# Mutating a nanobody against a ZW10 C-terminal helical domain-containing protein

The target was a ZW10 C-terminal helical domain-containing protein from Exobasidiomycetes.

Target sequence: MSALGALVEHVLSRVLSEVEDLEDISEKESERIAEAVKLLAPLEDLFVDPRSGQTAVALFVPSWFKCSYLCEILTGSLADIDFLYSEAAALVDYSPRELAKLVRALFADTPKRQKLLEKFVIAPPT

Starting nanobody, numbered sequentially: QVQLVESGGGLVQAGGSLRLSCVVSGSVPSLATMGWYRQAPGKQRELVAAIYSLGLTYYVDSVKGRFTISKDNAKKTVYLQMNSLKPEDTADYFCNLHRGRGYYLNVWGQGTQVTVSS

Here is the predicted structure of the unmutated complex.
């Protein structure tokens, strides 16, 4: 269990690191990355506590949810990302700086992009 | 190709309930976002609820606590359970499926009318 979790964490942390290093991500690249990560989604079942039925995946794979939400960011529109950030509070594992860098890498410089980036800069302290 | 067919609309009294269904045919991308939008006469179409590929749900403030979006992957169906309906909820309701930053896949159903009388 812990050895499998460490292997999965190694793969996911590499995905997160490689994506962070990309300054320009084409839509084709973002789809490929998201689909590759999705192939790992069934592995969550291996970390479900059989007594409670609750997932323990975050204990064994700390990057699990951060990487899962990366898939939503990579395949989402500016509006989707805005809702995930502002209303759903789903992107709590990302700093404002990380989100700004991702949005700049994914979207052209438009007024809609600029409006979203401003939310990250003026967000209250967490 | 992907097609969406809505059903479940109708006339209902204020305080009542309706359940909308959206059946998806064709090959559905695994990371597509689905949602319900509504449009009253003379108004812009607005998002009501969304369900993301990982199961996260989102609701516009005016329907929070009253509406529930859900999906059944085996039946390829997305539902909108609408409770405590108000006359303000009267609109055409449209199912949407989209994927991609530029919405390279963006499919709409034909809509189903919901009328809430006082």
């Amino acid at each position: 269990m812990s050895a499998l979790g460490a292997l999965v964490e190694h793969v996911l942390s590499r995905v997160l690191s490689e994506v962070e290093d990309l300054e320009d991500i084409s839509e084709k690249e973002s789809e490929r990355i998201a689909e590759a990560v999705k192939l790992l989604a069934p592995l969550e079942d291996l970390f479900v506590d059989p007594r409670s039925g609750q997932t323990a995946v975050a204990l064994f794979v700390p990057s699990w949810f951060k990487c899962s939400y990366l898939c939503e960011i990579l395949t989402g529109s500016l509006a989707d990302i805005d809702f995930l950030y502002s209303e759903a509070a789903a992107l709590v594992d990302y700093s404002p700086r990380e989100l700004a860098k991702l949005v700049r890498a994914l979207f052209a410089d438009t007024p809609k992009r600029q409006k979203l980036l401003e939310k990250f800069v003026i967000a209250p302290p967490t | 190709q992907v097609q969406l067919v809505e059903s479940g609309g109708g006339l209902v009294q204020a305080g009542g309930s309706l359940r909308l269904s959206c059946v998806v045919s064709g090959s559905v991308p695994s990371l597509a976002t689905m949602g319900w939008y509504r449009q009253a006469p003379g108004k812009q179409r607005e998002l009501v609820a969304a369900i993301y590929s990982l199961g996260l749900t989102y609701y516009v403030d005016s329907v929070k606590g009253r509406f529930t979006i859900s999906k059944d992957n085996a039946k390829k169906t997305v539902y909108l359970q609408m409770n405590s309906l108000k006359p303000e909820d009267t609109a055409d309701y449209f199912c949407n499926l989209h994927r991609g930053r530029g919405y390279y896949l963006n499919v709409w159903g034909q809509g189903t009318q919901v009328t809430v009388s006082s």

All structures and binding changes here came from computer prediction, and none was measured at the bench.

## S53Q+Y58R

S53Q+Y58R, both in CDR2, was flagged as probably tighter in predicted binding than the starting design, and it became the template. Binder S53 had hydrogen-bonded to target E72 through its backbone and side chain. Q53 kept the backbone bond, lay against E72 and reached far enough to hydrogen-bond with target T75. R58 rested on target F83, as the tyrosine had. Glutamine's extra reach may have helped, but neither mutation was tested alone.

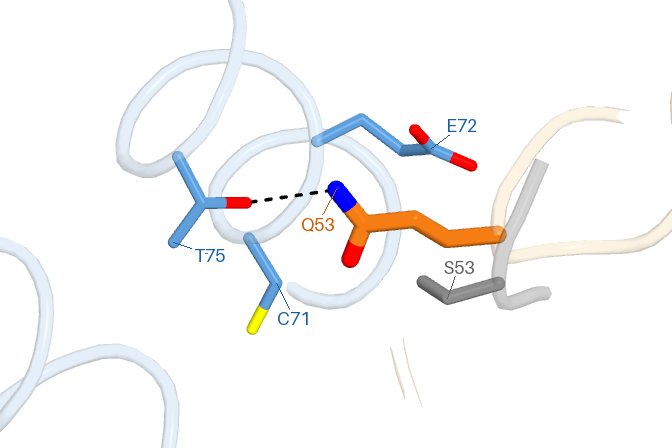
S53Q beside target C71, E72 and T75, with the old side chain gray, the new one orange and target residues blue. Only one of the repeated predictions is pictured each time, with dashes for its possible hydrogen bonds; some don't hold up in repeat predictions, and the text doesn't count them.

## T33K

T33K, in CDR1, was expected to bind more tightly than the template and was carried forward. The threonine had only grazed target D80, whereas lysine lay against it and formed a salt bridge. A long, positive side chain meeting this acidic helix residue is the likely reason for the gain. Elsewhere, binder Q53 gained a hydrogen bond to target K38 and binder R101 one to the backbone of target L74, although binder R99 lost its salt bridge to target E35.

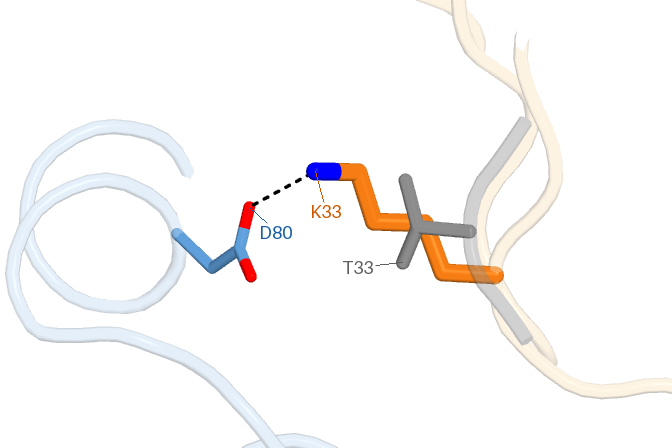
T33K next to target D80.

## G100I+G102A

With G100I+G102A in CDR3, the binder's predicted hold loosened sharply. In the template, G100 and G102 had only brushed target T75 and E27, respectively. The mutant could not be placed reliably, so it offered no contacts to interpret. These glycines flank binder R101, and the loop may have needed the small size or backbone freedom of one or both.

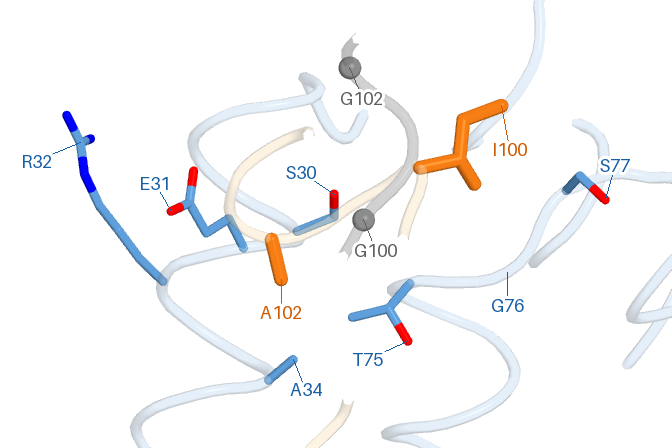
G100I+G102A laid onto the template's pose, near target E31, A34, T75 and S77.

## L54K+R101M

Introducing L54K+R101M brought a steep decline in predicted binding. Binder L54, in CDR2, had nestled against S68, Y69 and E72 on a target helix. Binder R101 had hydrogen-bonded to target S30 and the backbones of I25, S26, L74 and L106, while lying against E27, L106 and F107. Methionine cannot donate such bonds, and lysine put a charge where leucine had fitted. With no trustworthy pose for the mutant, either could have been responsible.

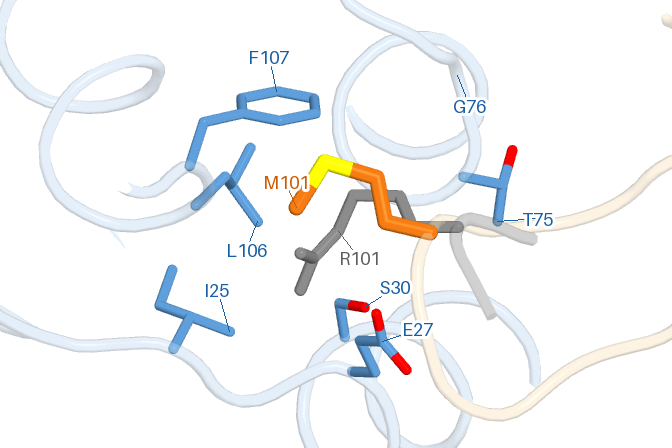
R101M laid onto the template's pose, among target I25, E27, S30, L106 and F107.

## R101Q

The computed verdict on R101Q was reduced binding. Glutamine kept only the contact with target F107, and the hydrogen-bond network at this position disappeared. Arginine's length and its donor-rich tip seem to suit the target backbone here in a way that a shorter, neutral amide could not match.

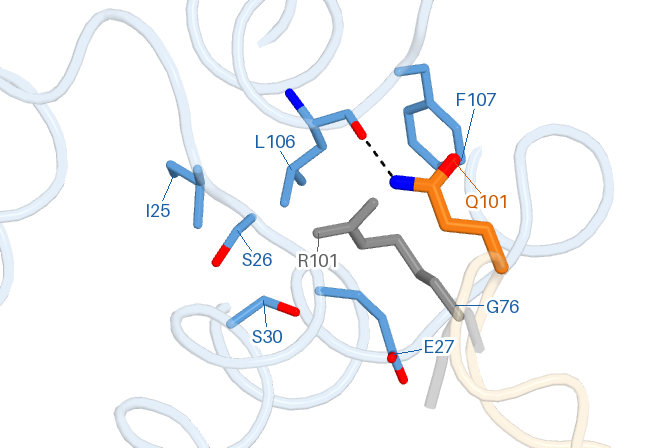
R101Q with target I25, S26, E27, S30, L106 and F107.

## L54A

L54A was flagged by the prediction as probably far looser than the template. Alanine preserved the backbone hydrogen bond to target E72 and still touched Y69, but it no longer packed against S68 or E72. Since this mutation came alone, it suggested that the backbone bond was not enough and that the side chain had to cover this patch of helix.

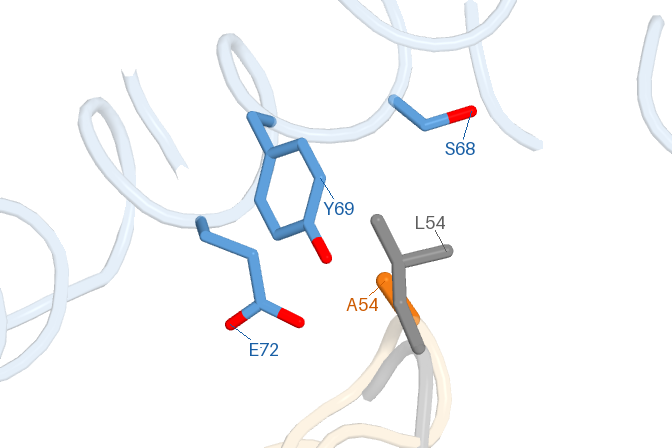
L54A against target S68, Y69 and E72.

## L54A+R58Y

One would expect L54A+R58Y to bind much more weakly than the template. This time A54 touched target S68 and E72 but lost Y69, so alanine again covered only part of the leucine's footprint. The tyrosine restored at binder position 58 sat on target F83 just as arginine had. L54A alone had already caused a large drop, and the reversion did not rescue it.

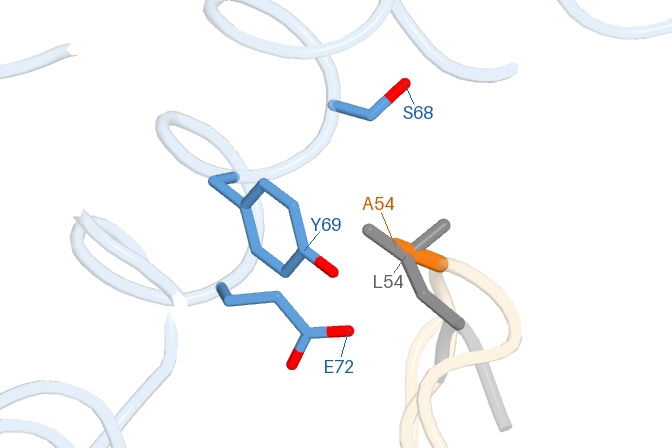
L54A in the double mutant, with target S68, Y69 and E72.

## Y52T+L54N

Once Y52T+L54N was present in CDR2, the modelled grip slackened greatly. Binder Y52 had lain across target E72, D80 and F83 and hydrogen-bonded to D80, while threonine offered only a bond to E72. N54 stayed against target Y69 and E72 and added hydrogen bonds to S68 and E72. The new polar contacts apparently did not repay the loss of the aromatic ring and the leucine, though the two effects could not be separated.

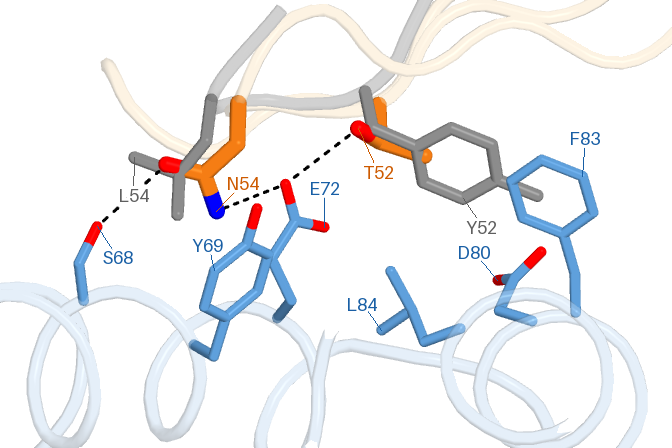
Y52T+L54N with target S68, Y69, E72, D80, F83 and L84.

## R99Y+G102W

Putting R99Y+G102W into CDR3 gave a large decline in computed binding. Both positions had been marginal in the template, and both new rings found partners: Y99 met target E31 and W102 met target F107. However, binder R101 lost its hydrogen bonds to target S30 and L74, and binder K33 no longer packed against target D80. The added bulk may have disturbed more useful contacts than it supplied.

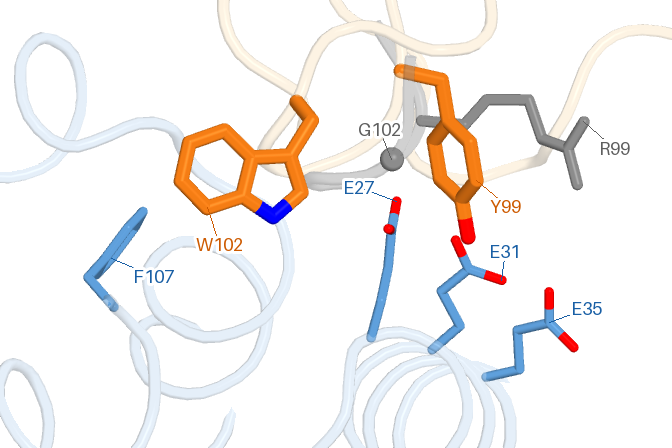
R99Y+G102W near target E27, E31, E35 and F107.

## K33R+G102A

For K33R+G102A, the predicted verdict was weaker binding. R33 retained the salt bridge to target D80 but lacked the lysine's close packing. A102, like the glycine, only skimmed target E27, and neighboring binder R101 lost its bond to the backbone of target L74. Either a poorer fit at D80 or a stiffer CDR3 could have explained the drop.

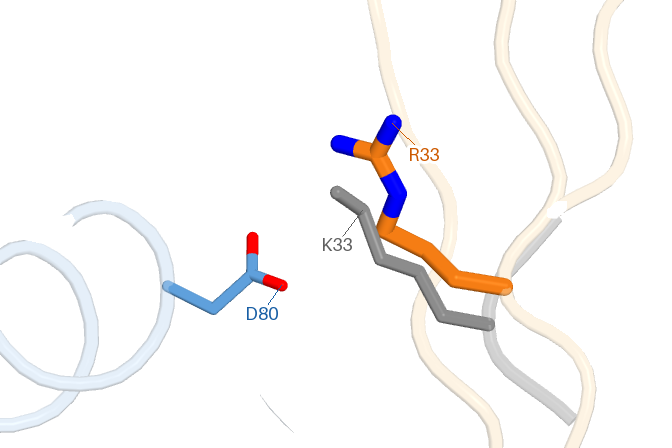
K33R facing target D80.

## L56R+Y104H

L56R+Y104H came out of the prediction as probably indistinguishable from the template, which stayed in place. In CDR2, L56 had leaned on target Y69. R56 instead lay against target L84, A88 and A90 and hydrogen-bonded to the A88 backbone. In CDR3, H104 remained at the fringe of the interface, like the tyrosine. Trading one patch for another brought no evident net benefit.

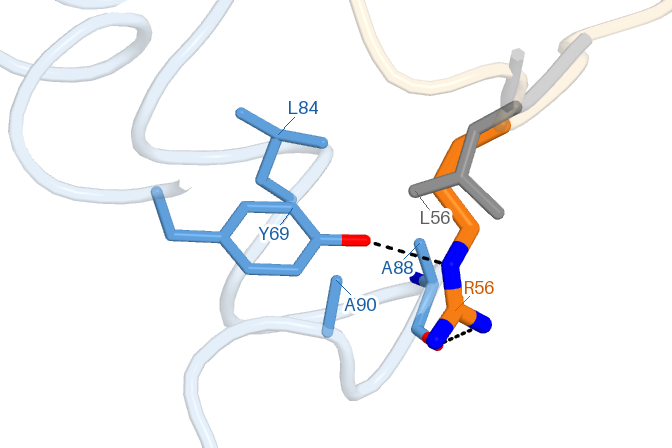
L56R with target Y69, L84, A88 and A90.

## K33I+H98R

The K33I+H98R mutant was expected to bind about as tightly as the template and was not kept. I33 gave up the salt bridge to target D80, but R98 in CDR3 formed one where histidine had made only glancing contact. This looked like compensation, with D80 accepting a positive partner from either binder loop.

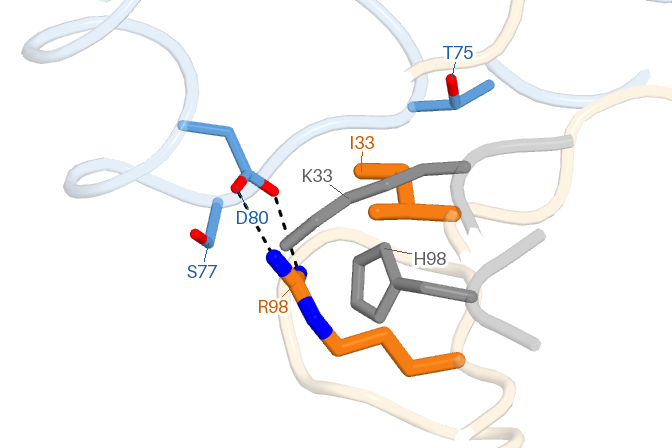
K33I+H98R around target T75, S77 and D80.

## L54G+G102A

With L54G+G102A in place, the predicted hold became far looser. G54 kept the backbone hydrogen bond to target E72 but lost all packing against S68, Y69 and E72. A102 again hardly reached target E27. The result fitted the need for a substantial side chain at binder position 54, although G102A may have contributed.

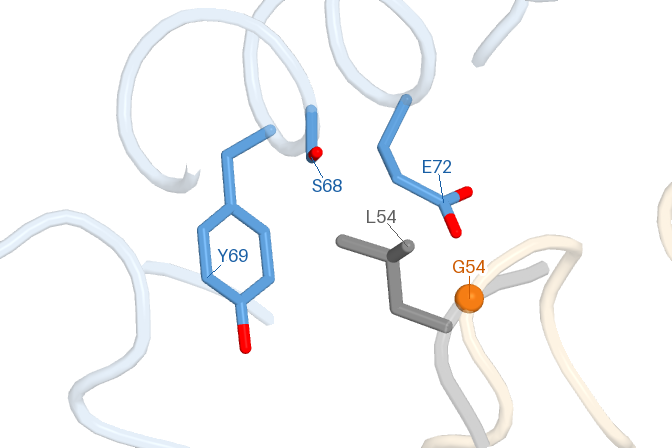
L54G beside target S68, Y69 and E72.

## Q53W+R58L

Introducing Q53W+R58L lowered predicted binding. Binder Q53 had hydrogen-bonded to target K38 and T75. Tryptophan lost those bonds and pressed against K38, C71 and E72, keeping the backbone bond to E72. L58 still rested on target F83. Every residue tried at binder position 58 kept that contact, so the lost polar bonds were the more visible suspect, but Q53W was not tested alone.

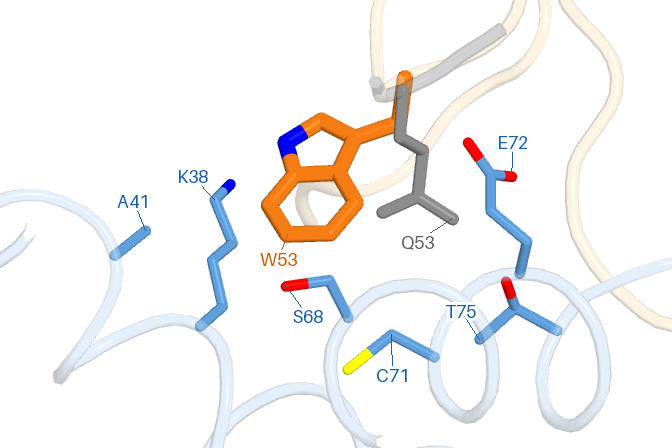
Q53W among target K38, C71, E72 and T75.

## L56I+H98R

The computed verdict on L56I+H98R was improved binding, and this mutant became the template. Binder position 56 left target Y69 for L84 and A90, a nonpolar patch well suited to isoleucine. Binder Y52 also gained contact with L84, and binder R99 settled against target E31 and formed a salt bridge with E35.

With K33 still present, R98 had no stable target contact, so any benefit from it was presumably indirect. R56 had reached the same patch without a net gain, and the contacts did not settle which mutation mattered here.

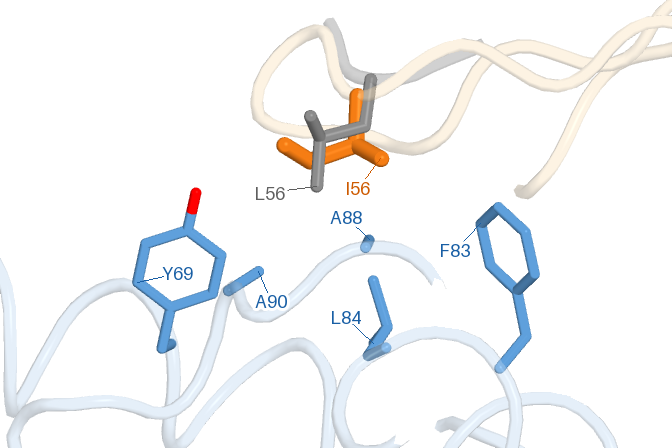
L56I with target Y69, F83, L84, A88 and A90.

## S30R+Y52L

S30R+Y52L was flagged as probably much looser than the new template in predicted binding. Binder S30, in CDR1, had hydrogen-bonded to target E35 and touched K38, whereas arginine scarcely reached E35 and L39 despite a charge complementary to the glutamate. L52 contacted target E72 and L84 but lost the tyrosine's hydrogen bond to D80 and its packing against D80 and F83. Both mutations removed contacts, so both may have hurt.

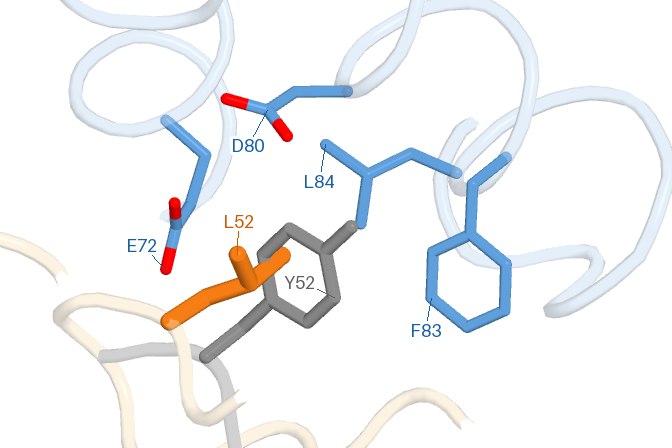
Y52L near target E72, D80, F83 and L84.

## L54Q

One would expect L54Q to bind about as tightly as the template, which therefore kept its leucine. Glutamine preserved the packing against target S68, Y69 and E72 and the backbone bond to E72, and it added a hydrogen bond to the S68 backbone. Set beside L54A, this suggested that filling the space mattered more here than being hydrophobic.

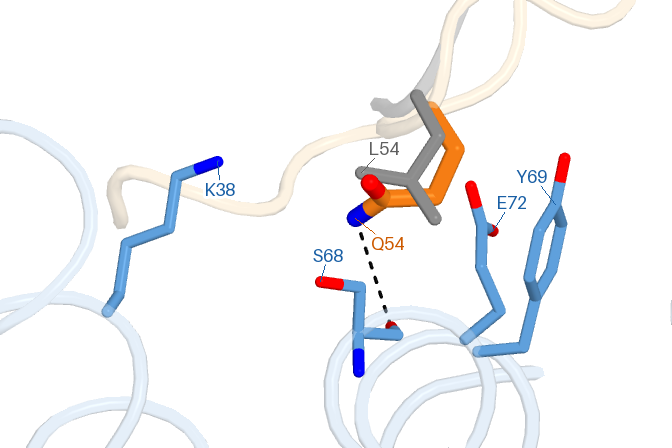
L54Q with target K38, S68, Y69 and E72.

## S53Q+Y58R+T33K+L56I+H98R

The best design carried these five mutations. It was predicted to bind far better than the starting nanobody, with a confidently modelled interface.

Final sequence: QVQLVESGGGLVQAGGSLRLSCVVSGSVPSLAKMGWYRQAPGKQRELVAAIYQLGITRYVDSVKGRFTISKDNAKKTVYLQMNSLKPEDTADYFCNLRRGRGYYLNVWGQGTQVTVSS

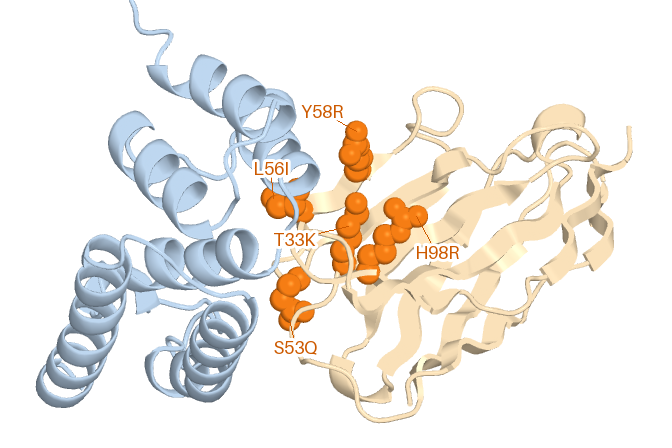
The final complex, with the target pale blue, the binder pale orange and side chains that differ from the start as orange spheres.

## What this target wants from a binder

The predictions favored arginine at binder position 101, bonding to the target backbone at I25, S26 and L106, and a side chain the size of leucine or glutamine at 54, covering target S68, Y69 and E72. They also favored a positive partner for target D80, supplied by binder K33, with binder Y52 bonding to the same aspartate and lying across target F83 and L84.

Support was less direct for glutamine at binder position 53, isoleucine at 56, serine at 30 and arginine at 99, because these positions changed only in pairs. The separate value of binder R58 and R98 remained unclear.

The clearest things to avoid were shrinking binder position 54 and replacing R101. Every mutant that removed Y52 or enlarged G100 or G102 also fared worse, though always alongside another mutation, so the predictions favored keeping the tyrosine and both glycines.